The target is a cytosolic fatty-acid binding protein domain from Euthyneura: MDNFYGSWKVQLDKTVGVAEVGKLFGWTEEKQQQISSLDYTLLIEASGDKTRCFLDYGAISLEFFFKLGEPFDYTGADGTQAKCTVVLDGGRLVESYVSDAGPKWQTERALNGSTMTATTTFEGADVKCIQVLVKV

The starting design was a 92-residue minibinder: SPPIKTFEDFQEAVEEFRKIVREEGLNREEQRELFEGFLRNAMAFVSSGAGLTKEEIDEIDRIMSQYFNIFFLLFPEFEDKPKEFFRKLRAN

Co-folded model of the target and the binder:
Amino acid sequence: MDNFYGSWKVQLDKTVGVAEVGKLFGWTEEKQQQISSLDYTLLIEASGDKTRCFLDYGAISLEFFFKLGEPFDYTGADGTQAKCTVVLDGGRLVESYVSDAGPKWQTERALNGSTMTATTTFEGADVKCIQVLVKV
Amino acid sequence: SPPIKTFEDFQEAVEEFRKIVREEGLNREEQRELFEGFLRNAMAFVSSGAGLTKEEIDEIDRIMSQYFNIFFLLFPEFEDKPKEFFRKLRAN
Repeated sequence: MDNFYGSWKVQLDKTVGVAEVGKLFGWTEEKQQQISSLDYTLLIEASGDKTRCFLDYGAISLEFFFKLGEPFDYTGADGTQAKCTVVLDGGRLVESYVSDAGPKWQTERALNGSTMTATTTFEGADVKCIQVLVKV
Repeated sequence: SPPIKTFEDFQEAVEEFRKIVREEGLNREEQRELFEGFLRNAMAFVSSGAGLTKEEIDEIDRIMSQYFNIFFLLFPEFEDKPKEFFRKLRAN
């Protein structure tokens, strides 16, 4: 878990798969462009017996506190609401999301030095989104 | 919020806005109201004929493009605000 602590900045030029995800959800071209252009910093840090996750999108921020294996309420940058459970699996951080509507999805975070690769997949669909973040 | 009269004032306003967003534990409606106030001041500034350099215009464009992307995603009813802002900015 400690390897994931720190501030991570998205590398927008390395983001792939947003258009395919947009097709899955029926997003307008405008929404696809907005999502693919979201510049943010992810802070992961210890907070007592929990992990704090803070996403700084500039004009908006999101904050979550969780313990590994324990579900928590998630509200995404686009307002999507879900239950999230985070586990550590084989040195990867695996986030599993369940909402009342739409497919379940998962984001898996893998580290290689100062680089984090976040891969999002959707239950029942042959699409994925890949984001690359660098430690700052 | 103090009025924005110079590029340096704009940079300070951005830093204060970000500090509040990071530190105040705002709910979604409070974040909307805060951004609307910031945008009103920024719009007045770019409409004022402040004589911005190309580098200053580019920096304002970069910051506000980032902010409009996330703000418009959450609050699509404001879809005309980005066009108006960048039109005024580029008139400098």

The site centered on the target's Y57–I60 loop and the adjoining strand residues F54, D56, S61 and L62. Alongside lay a target helix bearing K31, Q34 and I35, and loops bearing L38, A77 and D78. Binder helices 1 and 2 met the central loop and strands, while helix 3 reached across to the target helix. All effects on binding were estimated from computed structures, and none was tested by experiment. Each mutant was built on, and compared with, the best design so far, called the working design.

## Mutant 1: R22H

Binder R22, on helix 1, rested against target F54. With histidine there, the mutant ranked worse. No reliable pose emerged, so contacts could not explain the result.

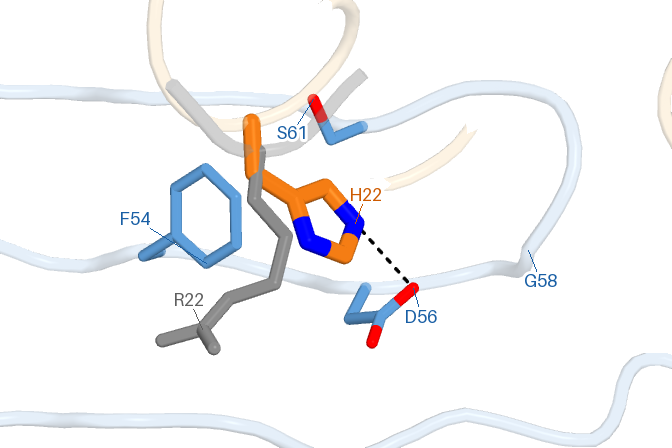
R22H near target F54 and D56, with the old side chain gray, the new one orange and target residues blue. These views use one predicted model apiece and draw its polar contacts as dashes; the text counts only contacts that most of the models share.

## Mutant 2: R28L

On binder helix 2, R28 only grazed target L62, T75, G76 and A77. R28L ranked far better and became the working design. Leucine settled against target L62, probably suiting this nonpolar surface better than a long, charged side chain that is costly to remove from water.

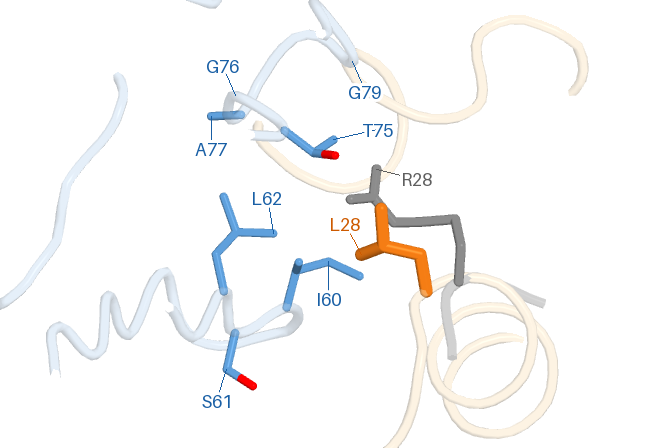
R28L beside target L62, T75, G76 and A77.

## Mutant 3: F17H

Binder F17, on helix 1, lay against target A59. The histidine mutant ranked better and was carried forward. H17 hydrogen-bonded to the backbone of target A59, and binder Q31 gained a hydrogen bond to target S61. A polar ring may fit here because it can pair with loop backbone in a way phenylalanine cannot.

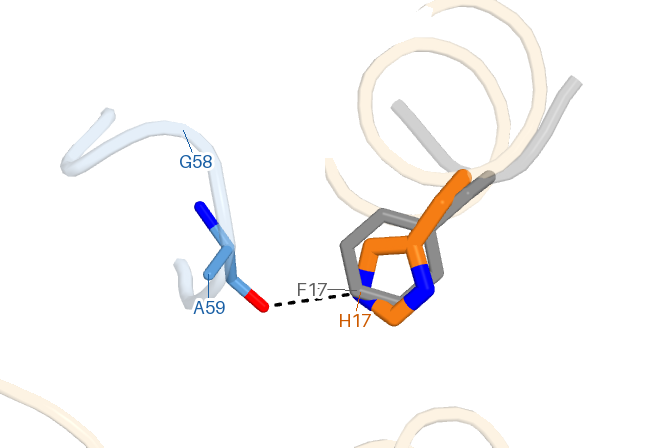
F17H beside target G58 and A59.

## Mutant 4: Y67F

This substitution removed the hydroxyl from binder Y67, a helix 3 residue touching target A59. It ranked better and joined the working design. F67 kept the contact, and binder F35 also met target A59. The hydroxyl may have been partly buried without a hydrogen-bonding partner.

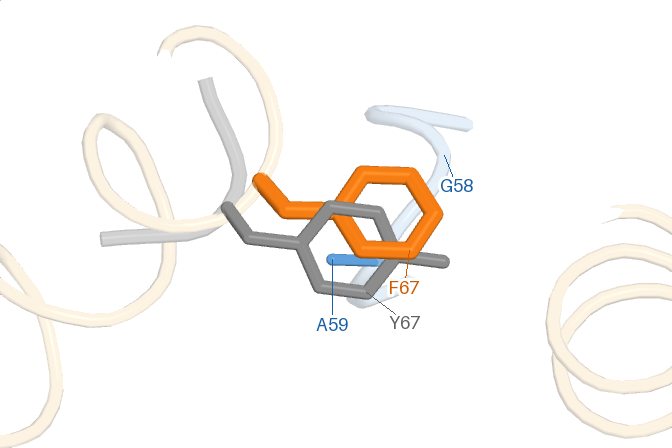
Y67F next to target G58 and A59.

## Mutant 5: N69W and L73F

On binder helix 3, N69 touched target Q34 and hydrogen-bonded to its backbone, while L73 lay among target K31, Q34, I35, L38 and D78. Making both aromatic ranked worse. W69 reached target Q34 and L38 without the hydrogen bond, and F73 lost touch with those two residues. The missing bond or the added bulk could be responsible, but neither substitution was tried alone.

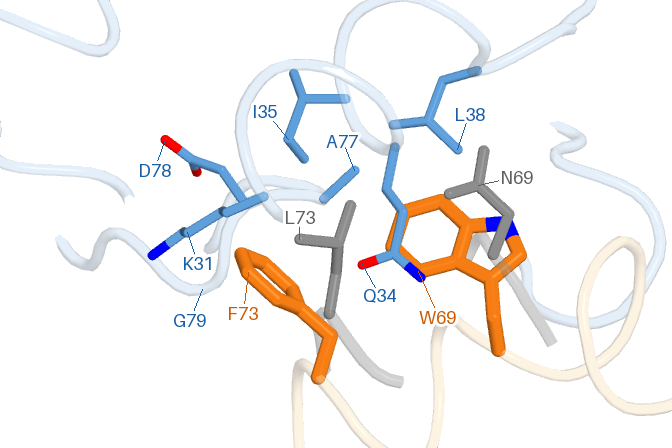
N69W and L73F among target K31, Q34, I35, L38 and D78.

## Mutant 6: L74K

Binder L74, on helix 3, sat against target I60 and A77. Lysine in its place ranked far worse. K74 still touched target I60 and hydrogen-bonded to the backbone of G76, but lost A77. That bond probably could not repay the cost of putting a charge among nonpolar side chains.

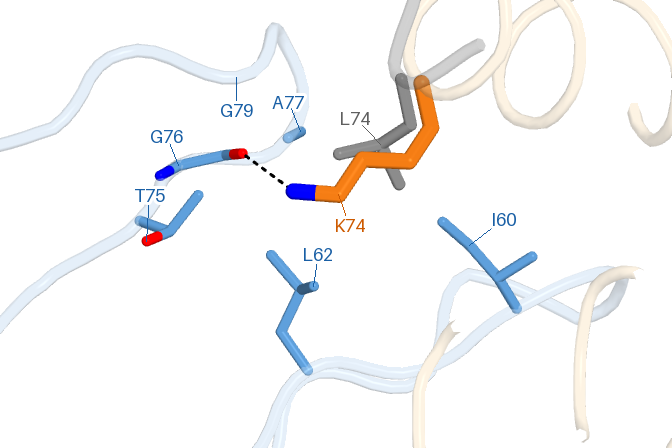
L74K near target I60, G76 and A77.

## Mutant 7: Q31K

From helix 2, binder Q31 contacted target I60 and hydrogen-bonded to the backbone of S61. Q31K ranked far worse. Lysine preserved both interactions, so the local contacts did not explain the drop. A partly buried charge may have contributed, as may losses elsewhere, including binder L28's contact with target L62.

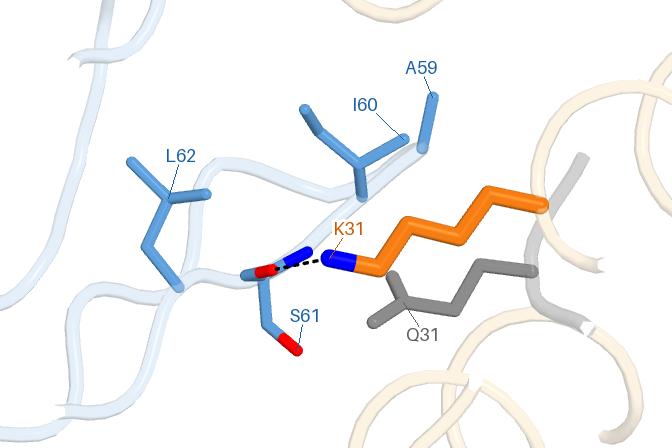
Q31K beside target I60, S61 and L62.

## Mutant 8: L74M

Methionine replaced binder L74 at its contact with target I60 and A77. The ranking was about the same, and leucine stayed. M74 kept target A77 and traded I60 for L62. Set beside the lysine result, this suggested that nonpolar character mattered more here than exact shape.

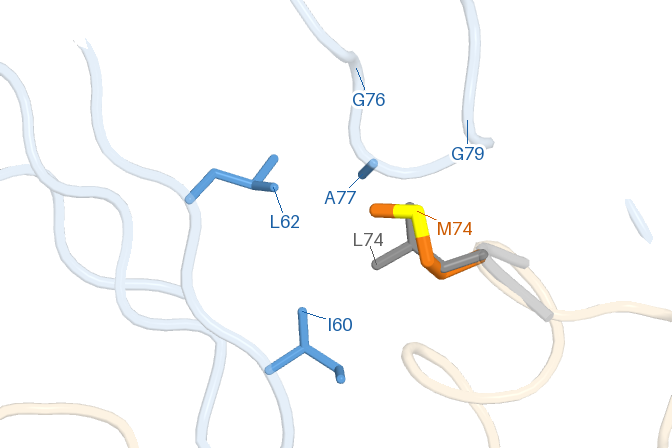
L74M among target I60, L62 and A77.

## Mutant 9: V21Y

Binder V21, on helix 1, nestled against target A59, I60 and S61, with a backbone hydrogen bond to S61. The tyrosine mutant ranked far worse. Y21 kept these contacts and added hydrogen bonds to target D56 and the backbone of G58 and A59. However, binder H17, R18 and F35 lost contacts with that loop, suggesting that the large ring gained its interactions at its neighbors' expense.

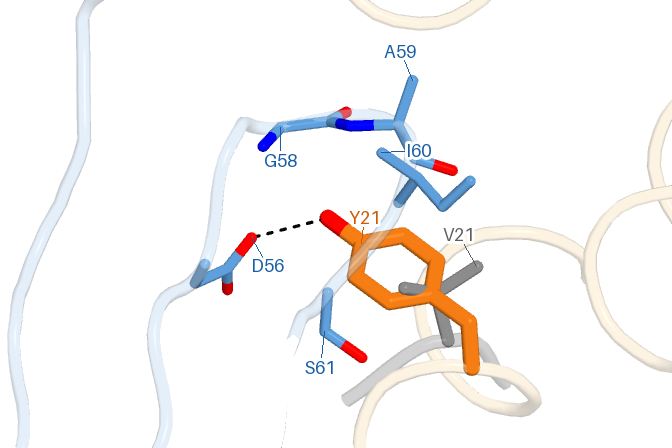
V21Y alongside target D56 and G58 through S61.

## Mutant 10: L73Q

Binder L73, which bridged the target helix and target D78, became glutamine. The mutant ranked about level with the working design and was not kept. Q73 retained target K31, I35 and D78, lost L38, and hydrogen-bonded to Q34. In these partly polar surroundings, the new bond may have offset the lost nonpolar contact.

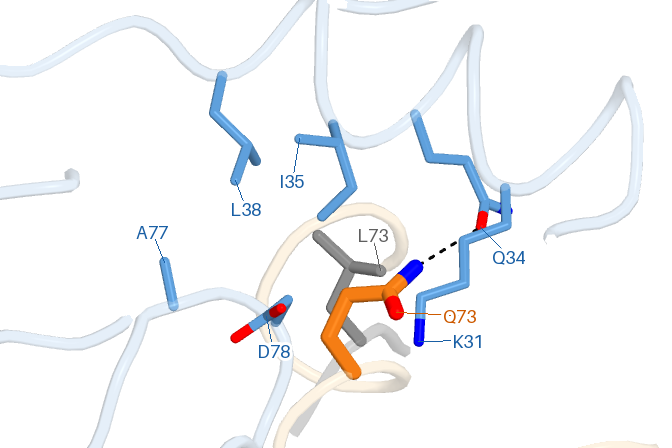
L73Q among target K31, Q34, I35, L38 and D78.

## Mutant 11: V21A

Alanine shortened binder V21, the side chain lying against target A59, I60 and S61. This mutant ranked far worse. The backbone hydrogen bond to target S61 survived, but the side-chain packing vanished, which suggested that valine's methyl groups filled an important space.

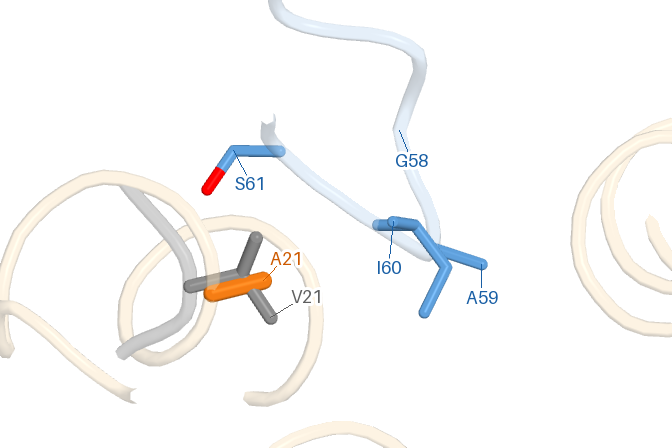
V21A next to target A59, I60 and S61.

## Mutant 12: V21W

Tryptophan took the place of binder V21 against the same target stretch, A59 to S61. It ranked far worse. The complex could not be modeled with confidence, so crowding by the large indole ring was only a plausible explanation.

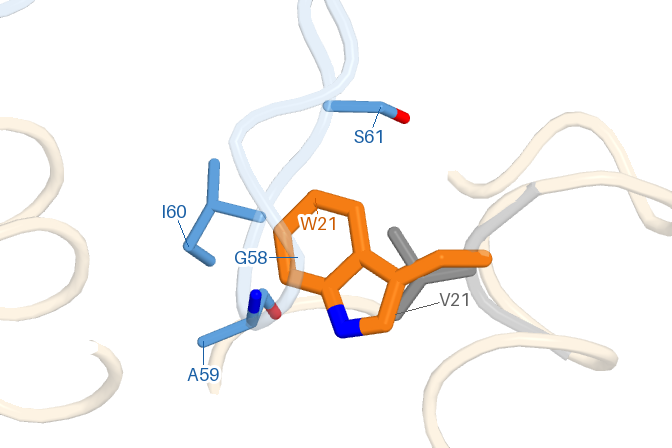
V21W laid onto the working design's pose, near target G58 through S61.

## Mutant 13: F71V and F72V

On binder helix 3, F71 touched target I60 and F72 touched target Q34. Changing both to valine ranked better, and the pair entered the working design. Each valine kept its predecessor's partner, and binder F75 now reached target I60, although binder F35 and N69 lost contacts. Less bulk may have let the helix seat more comfortably, but the gain could not be assigned to either substitution alone.

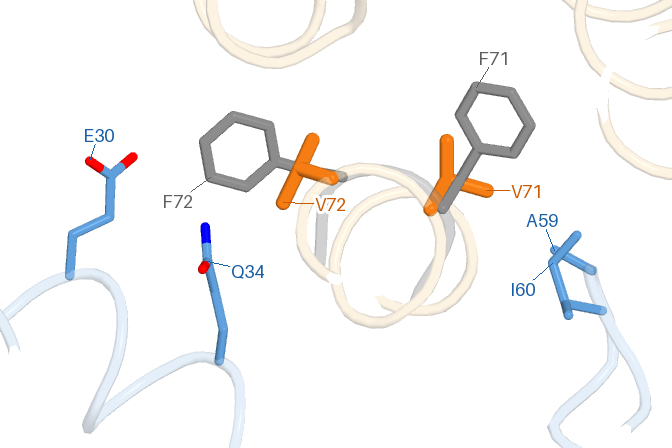
F71V and F72V near target I60 and Q34.

## Mutant 14: V72L

The new binder V72, still against target Q34, was lengthened to leucine. The ranking hardly moved, so valine remained. L72 touched the same residue, and its extra carbon apparently found nothing more to engage.

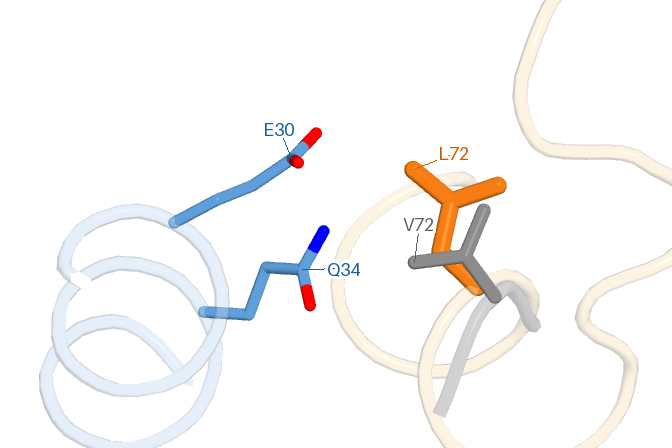
V72L beside target E30 and Q34.

## Mutant 15: R18H

Binder R18, on helix 1, had formed a salt bridge with target D56 at the start, but in the working design it lay against G58. R18H ranked about the same and was not adopted. H18 touched target G58 and D56 and hydrogen-bonded to the latter, so either polar side chain seemed acceptable.

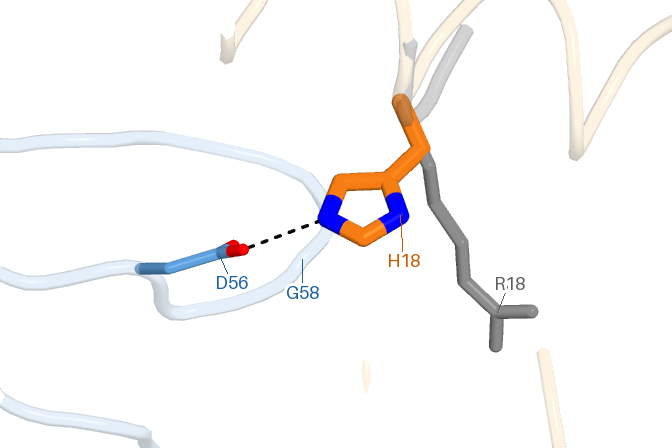
R18H near target D56 and G58.

## Mutant 16: E79R

This substitution reversed the charge of binder E79, on helix 4, which had no consistent contact with the target. The ranking was essentially unchanged, and glutamate stayed. Arginine found no lasting partner either, probably because the position lay outside the interface.

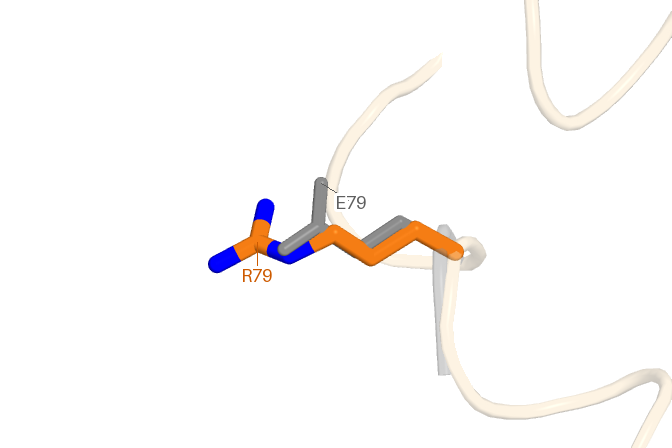
E79R, with no target residue close enough to be drawn.

## Mutant 17: V21L

Leucine added one carbon to binder V21 at its contact with target A59, I60 and S61. The mutant ranked worse. L21 still touched target I60 and S61, but lost A59 and the backbone hydrogen bond. Since both residues are nonpolar, shape was the likely cause, with the longer side chain perhaps holding the backbones apart.

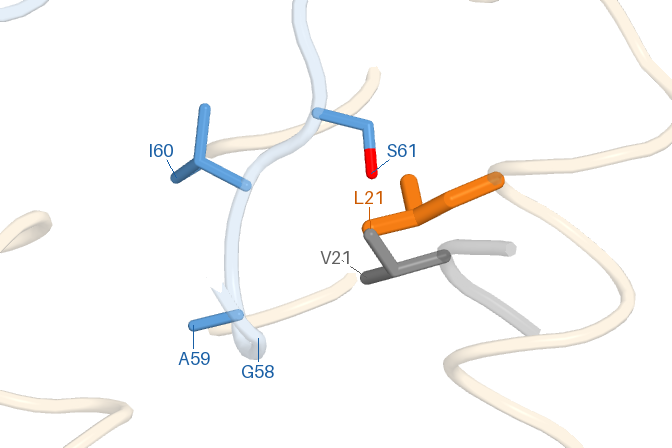
V21L beside target A59, I60 and S61.

## The final design

The best design was mutant 13, which carried F17H, R28L, Y67F, F71V and F72V. It ranked far better than the start, and its interface was predicted with confidence.

Its sequence was: SPPIKTFEDFQEAVEEHRKIVREEGLNLEEQRELFEGFLRNAMAFVSSGAGLTKEEIDEIDRIMSQFFNIVVLLFPEFEDKPKEFFRKLRAN

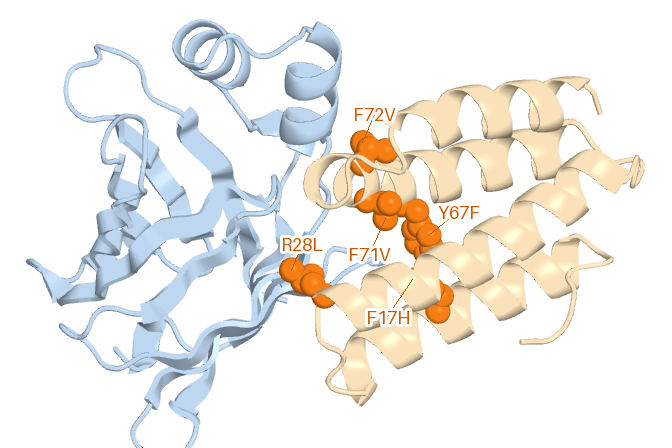
The final complex, with the target pale blue, the binder pale orange and the substituted side chains as orange spheres.

## What this target wants

The predictions favored a binder that surrounded target A59 and I60 with closely fitting nonpolar groups while hydrogen-bonding to the nearby backbone. Binder V21, F67, I70, V71, L74 and F75 supplied that packing, and L28 extended it to target L62. Binder H17, Q31 and the backbone of V21 supplied the hydrogen bonds.

Binder position 21 appeared especially sensitive to size, with valine outranking every smaller or larger replacement tried. The models preferred leucine to arginine at 28, histidine to phenylalanine at 17, phenylalanine to tyrosine at 67, and arginine to histidine at 22. Valines at 71 and 72 were favored as a pair over phenylalanines. Position 74 accepted leucine or methionine and 73 accepted leucine or glutamine, while 18, 72 and 79 tolerated the single substitutions tried.

The predictions argued against lysine at binder 31 or 74, against paired aromatic residues at 69 and 73, and against adding hydrogen bonds at the cost of the fit around the target's central loop.